Mutations in an antibody Fv designed against Mycobacteroides THEM4

Target, acyl-coenzyme A thioesterase THEM4 (possibly one domain): MTGQFEVLPELEGGPGVIHGGVMAAIFDELQGVLGIVTQLVAVTAHLEVDYRKPIPVGATVDLACAVEGRVGRKLYTTASARIGDQLVASSQGIFVIIDPDAHYGEGAARTLGISP

Starting Fv: VH: DVQLQESGPSLVKPSQTLSLTCSVTGDSISLGEWSWIRKFPGNRLEYMGYVDDDDDAEYNPSLKSRISITRDTSKNQYYLDLNSVTTEDTATYYCANNHQDYWGQGTLVTVSA VL: DIVLTQSPATLSVTPGNSVSLSCRASQSVIDFLHWYQQKSHESPRLLIKYVEIRESGIPSRFRGRGRGTRFRLSINSVETEDFGMYFCQQRRRGLYTFGGGTKLEIK

In silico complex, binder last:
């Protein structure tokens, strides 16, 4: 799965670069969506982010993510962020597959857009 | 299907530089991290370091004063240079991709006078 | 750096018996722990990823378990093709590190 975003000024953390927490939230959302794409709803159990290079405000960031494996209810994921060919950040995560109705309440599967 | 192959001398004298080449087919080294690992005669594996797709490298602290890992994307090759070798650098040297699910066949390098 | 300690260094077993290999980490690696097998005159191959996920083509007699700092690789009913070296590897952060290895040999 791939995606892209532009680092708007509102996403600034340190002077002229993206906030590290915003980058982490983007990675969390990106890897979490892998559950829905595979018709599995999963919640974050663990997320790690490696900040490799500065990510300037105004940059266009290319995103990629993949499922590395699944065992039981655990989903193992990776993600990368690139500016051109340069790897600027990477992430790995563990997500737990859940029943949306049991976890969030009845009707949650329809609200999340998951087809029965 | 990805293939990696090491090449270089099998015998190096102490104090010289050990230089090896990894030739990669079936994938481009322009993306990702590309590694060198060695196996000592006692069967211990040591992760030596990698070069990334920005030509930056990260090295094992025990080697960082004498190791260099570089690449040539036009040849789809990456390289190991280990300076000032001693007999303790005798090992089988492997190149491997960033997830270490593809490895070269390995090349034995003996450091001997 | 995260140090991985494997025990025993050598394990002698009669084919058909089961064994368990230990890997201990100096600090938590969560589930980012992988196992490699290396037979004589071969390159290492990835056996198990993320503690317990077998790579494609790996027989079900190989099973991993553990979390955090303590991990084990079990081989039920060892076959003659299983003899060789086994290494654990952490991929949590920094340069990846390997354990010292366990040699599995015929008794």

The site spanned strands carrying His46, Glu48, Glu68 to Val71, Lys74, Tyr76, Gln92 and Ile94, and extended to Arg52, Lys53 and Arg82. VL covered those strands, while acidic VH side chains paired with the latter three basic residues. Antibody residues are labelled VH or VL and numbered sequentially along each chain; unlabelled residues belong to the target. All structures and binding changes were computed, not measured. Each variant was built on and compared with the incumbent, the best design so far.

The first variant, VH Leu31Ala and Asp52Gln with VL Tyr50Asp, was expected to be a much weaker binder. It could not be placed reliably on the target. VH Leu31 had only grazed Arg82 and Asp85, but VH Asp52 had formed a salt bridge with Lys53, and VL Tyr50 had rested against Glu68 and Tyr76. Replacing that ring with a carboxylate near Glu68 may have been costly, although the mutations were not separated.

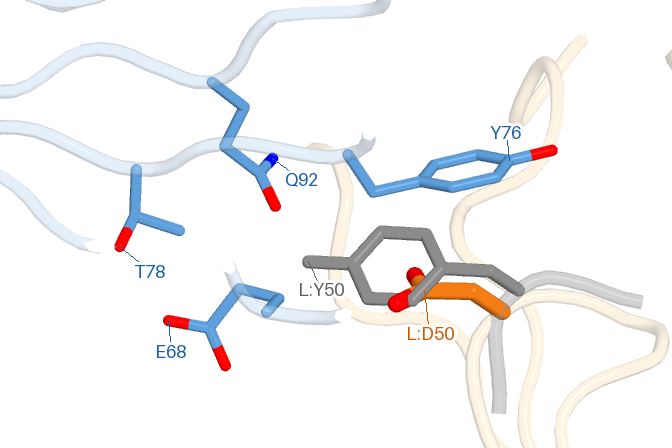
VL Tyr50Asp near Glu68, Tyr76, Thr78 and Gln92, with the old side chain gray, the new one orange and target residues blue. Only one of the repeated predictions is pictured each time, with dashes for its possible hydrogen bonds; the description keeps to bonds found in a majority of the models.

VL Glu52Asp with Arg92Ser gave a weaker expected binder. VL residue 52 still touched Val71. VL Ser92 hydrogen-bonded to Glu48 but lacked the arginine's salt bridge and packing there, and its backbone hydrogen bond to Gln92. New contacts from VL Phe32 to Glu48 and VL Lys49 to Glu68 apparently did not compensate.

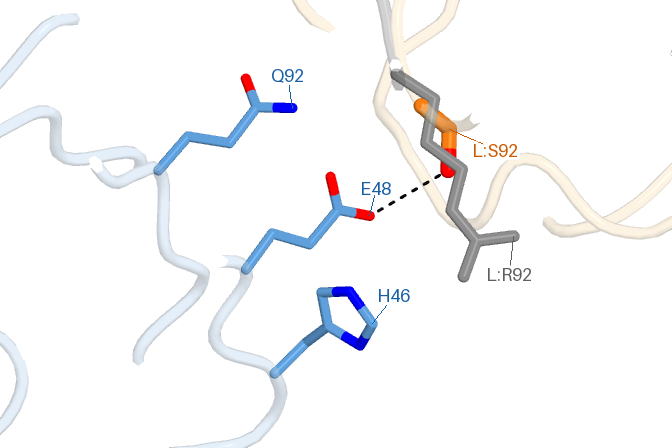
VL Arg92Ser beside His46, Glu48 and Gln92.

Combining VH Asp54Ser with VL Tyr50Leu and Ile53Glu was predicted to weaken binding greatly. No dependable complex emerged. VH Asp54 had contacted Lys53 and hydrogen-bonded to Gln86, while VL Ile53 had lain across Gly69, Arg70, Val71 and Tyr76. A charge on that partly nonpolar patch, together with loss of the neighbouring VL Tyr50 ring, plausibly disrupted the packing.

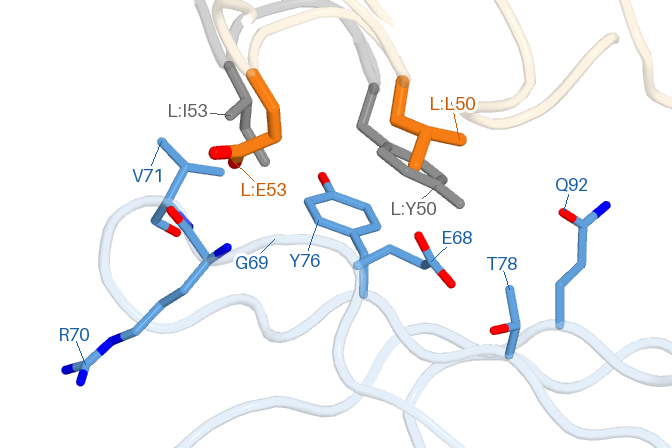
VL Ile53Glu and Tyr50Leu laid onto the earlier design's pose, near Glu68 to Val71 and Tyr76.

With VL Phe32Trp, Arg91Leu and Arg92Ser, the Fv was expected to be a far weaker binder. Its position was uncertain. VL Phe32 had fitted against His46, Gln92 and Ile94, and both arginines had bonded to Gln92 through their backbones. The bulkier ring or the missing charge opposite Glu48 could have contributed.

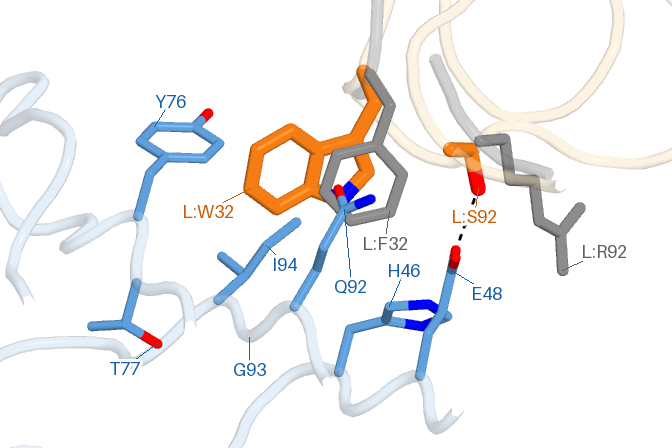
VL Phe32Trp and Arg92Ser near His46, Glu48, Gln92 and Ile94.

VH Leu31Ile and Asp56Gln with VL Arg92Phe produced a weaker predicted binder. VH Ile31 gained packing against Asp85, but VH Gln56 lost the salt bridge to Lys53. VL Phe92 touched Glu48 without pairing with its charge and no longer bonded to Gln92. Nonpolar contact seemed a poor substitute for these polar interactions.

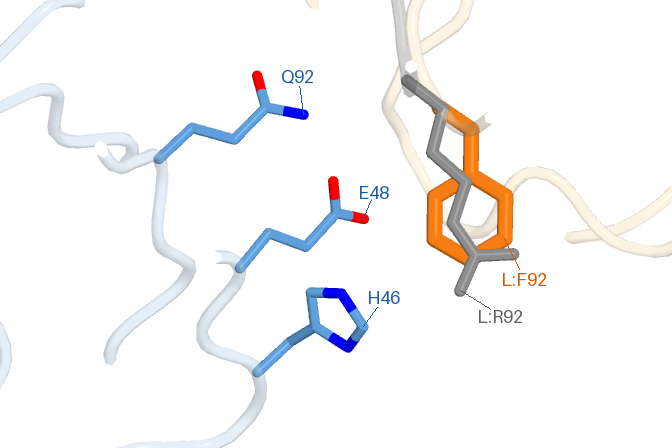
VL Arg92Phe beside His46, Glu48 and Gln92.

VL Phe32Ser alone was expected to make a much weaker binder. The modelled complex became unreliable, suggesting that a small polar side chain could not replace the ring against His46, Gln92 and Ile94.

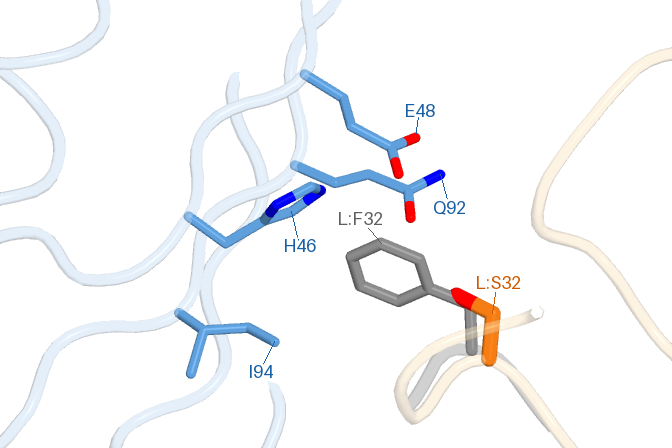
VL Phe32Ser facing His46, Glu48, Gln92 and Ile94.

For VL Phe32Leu, Lys49His and Glu52Met together, predicted binding fell sharply. No clear binding mode remained. Besides removing the ring, the variant altered VL Lys49, a framework residue that had hydrogen-bonded to the Glu68 backbone, and the residue touching Val71.

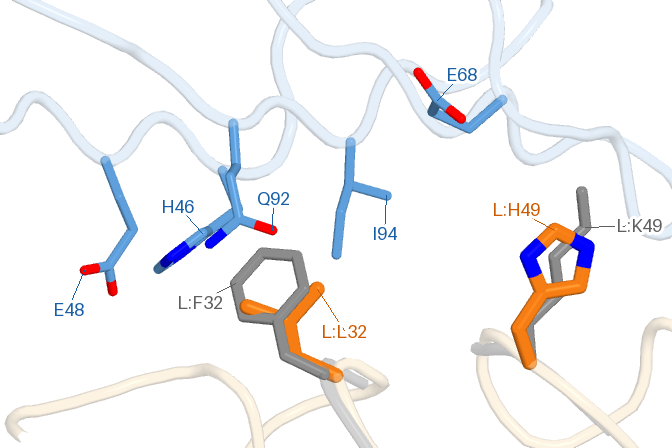
VL Phe32Leu and Lys49His with His46, Glu48, Glu68, Gln92 and Ile94.

The variant carrying VH Asp54Thr with VL Phe32Ile and Tyr50Asn was expected to be a far weaker binder. It had no trustworthy placement. The VH contacts with Lys53 and Gln86 may have suffered, and the smaller VL side chains probably covered less of the strand surface than the rings had.

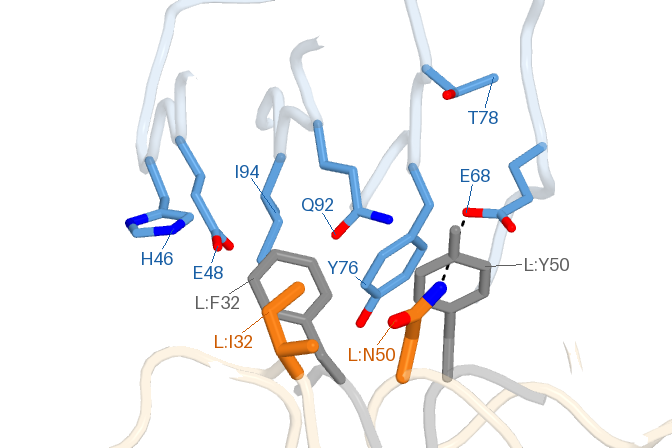
VL Phe32Ile and Tyr50Asn near His46, Glu68, Tyr76, Gln92 and Ile94.

On its own, VL Phe32Leu yielded a much weaker expected binder. Again the Fv had no well-defined position. Because leucine is also hydrophobic, the size and flat shape of phenylalanine appeared to matter here.

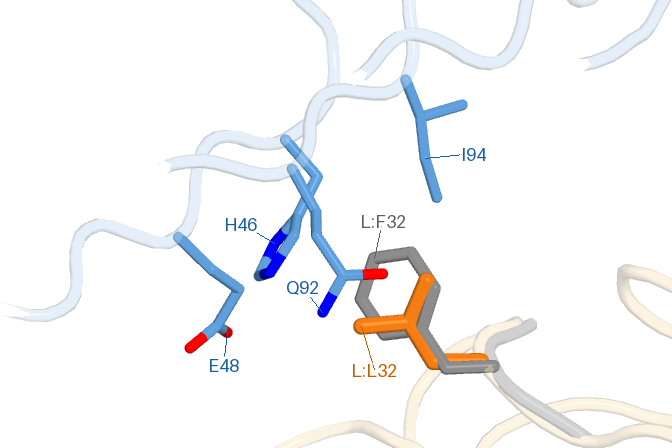
VL Phe32Leu facing His46, Glu48, Gln92 and Ile94.

Pairing VL Phe32Gln with Ile53Thr greatly reduced predicted binding. The complex was unresolved. Both mutations made a packing residue more polar, one beside Ile94 and the other beside Val71 and Tyr76, and their shares could not be distinguished.

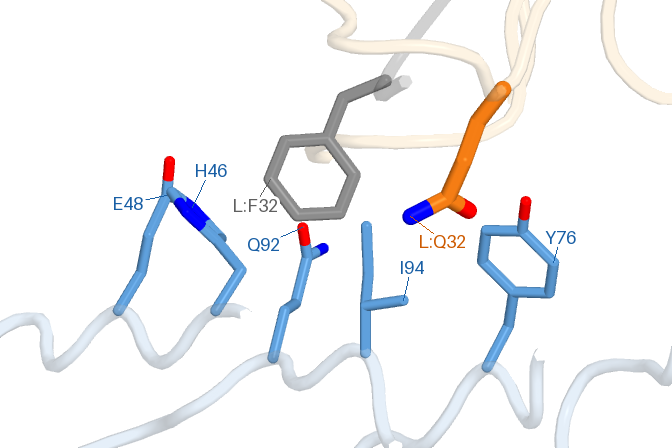
VL Phe32Gln among His46, Glu48, Tyr76, Gln92 and Ile94.

VL Ile30Val with Asp31Glu was expected to be a stronger binder and became the incumbent. VL Val30 still touched His46. VL Glu31 retained the salt bridge to Lys74, the hydrogen bond to Tyr76 and the packing against Tyr76 and Ile94. The longer acid may have reached its partners more easily, but the unchanged contacts did not establish a cause.

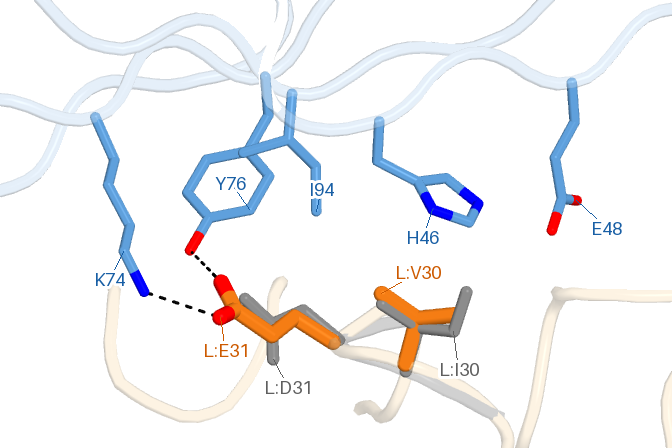
VL Asp31Glu and Ile30Val near His46, Lys74, Tyr76 and Ile94.

Adding VL Val30Leu to this incumbent gave a much weaker expected binder. Contact with His46 persisted and VH Asp54 gained packing against Lys53, but VL Ile53 lost its packing against Arg70, and VL Arg92 against Glu48. Valine and isoleucine both branch at the beta carbon, so leucine's different shape may have shifted the fit.

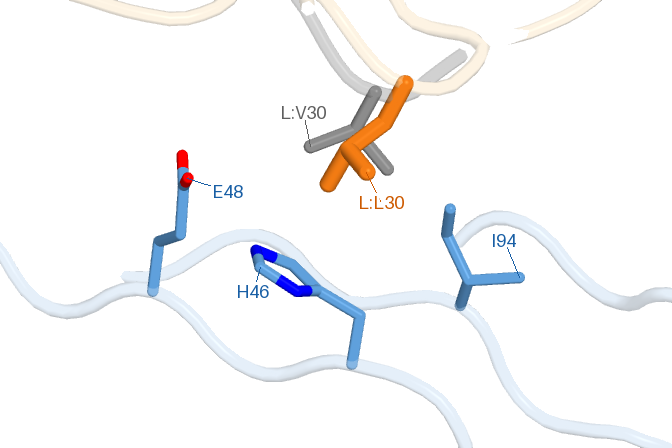
VL Val30Leu beside His46, Glu48 and Ile94.

VH Asp54Asn with VL Tyr50Arg was predicted to bind far more weakly. No credible arrangement was found. In the incumbent, VH Asp54 formed a salt bridge with Lys53, which asparagine could not maintain. VL Arg50 offered a charge complementary to Glu68 but presumably lacked the ring's fit against Tyr76.

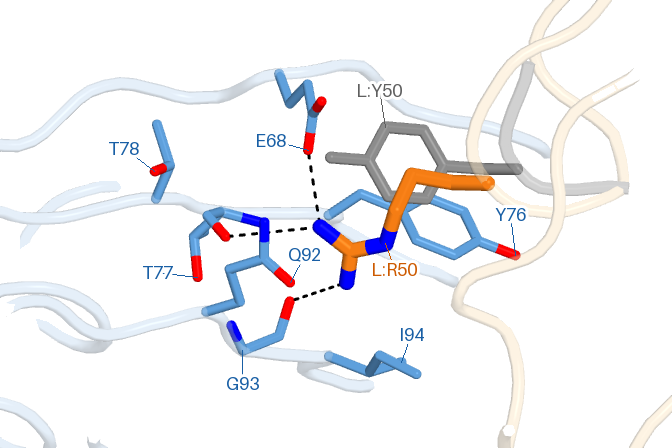
VL Tyr50Arg near Glu68, Tyr76, Thr78 and Gln92.

VH Asp52Tyr with VL Glu52Gln and Arg93His made a stronger expected binder, and all three were carried forward. VH Asp52 had by then no persistent target contact, whereas the tyrosine lay against Leu87. VL Gln52 still touched Val71, and VL residue 93 had no stable contact in either form. VH Asp53 took over a salt bridge to Lys53 from VH Asp54, which also lost packing against Gln86, and VL Arg92 lost its backbone bond to Gln92. Covering Leu87 was a plausible benefit, though it was not isolated.

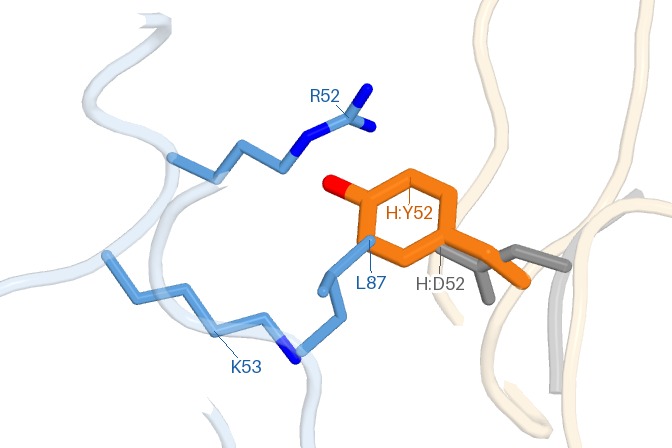
VH Asp52Tyr near Arg52, Lys53 and Leu87.

With VH Glu33Arg, the Fv was expected to be a stronger binder, and the mutation was retained. It replaced a salt bridge to Arg52 with a nearby like charge, which would ordinarily be unfavorable. The VL Arg92 backbone bond to Gln92 returned, but the local contacts did not explain the gain.

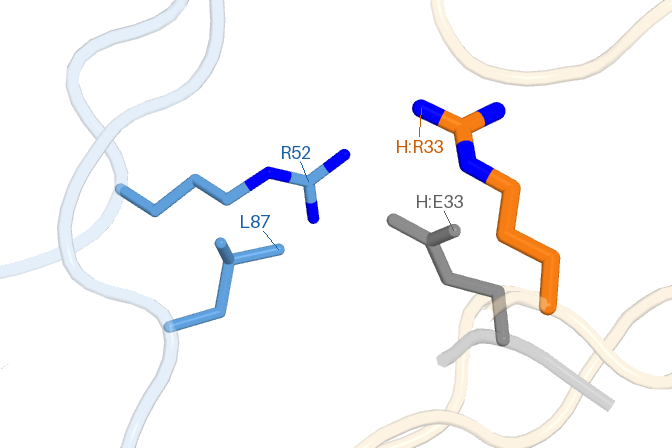
VH Glu33Arg beside Arg52 and Leu87.

This design was the best overall, with a confidently modelled interface and far stronger predicted binding than the start. It carried VH Glu33Arg and Asp52Tyr, and VL Ile30Val, Asp31Glu, Glu52Gln and Arg93His.

Final Fv: VH: DVQLQESGPSLVKPSQTLSLTCSVTGDSISLGRWSWIRKFPGNRLEYMGYVYDDDDAEYNPSLKSRISITRDTSKNQYYLDLNSVTTEDTATYYCANNHQDYWGQGTLVTVSA VL: DIVLTQSPATLSVTPGNSVSLSCRASQSVVEFLHWYQQKSHESPRLLIKYVQIRESGIPSRFRGRGRGTRFRLSINSVETEDFGMYFCQQRRHGLYTFGGGTKLEIK

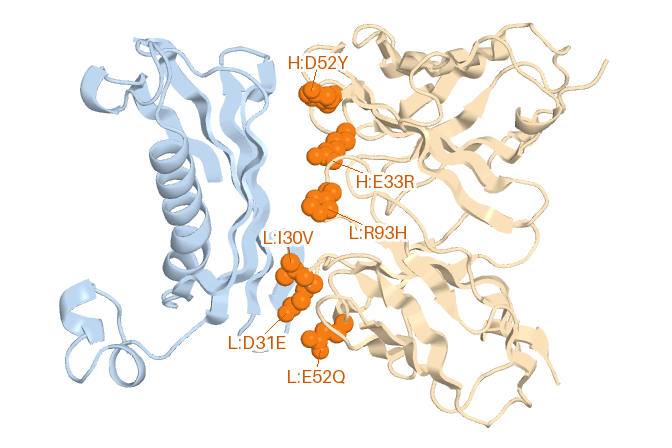
The final complex, with the target pale blue, the Fv pale orange and side chains that differ from the start as orange spheres.

Overall, the predictions favored close VL packing across the strands. The clearest preferences were phenylalanine at VL 32, against His46, Gln92 and Ile94, and a beta-branched residue at VL 30, against His46. They also favored keeping VL Tyr50 and Ile53 around Tyr76, although these were only changed in combinations. Charge pairs surrounded this core: VL Glu31 with Lys74, VL Arg92 with Glu48, VH Asp53 with Arg82 and VH Asp56 with Lys53. Arg52 did not need an acidic partner; in the final model, VH Tyr50 and Tyr52 hydrogen-bonded to it, the latter also covering Leu87. The changes to avoid, on these predictions, were leucine at VL 30, smaller or polar residues at VL 32, and combinations that removed VL Tyr50, Ile53 or Arg92.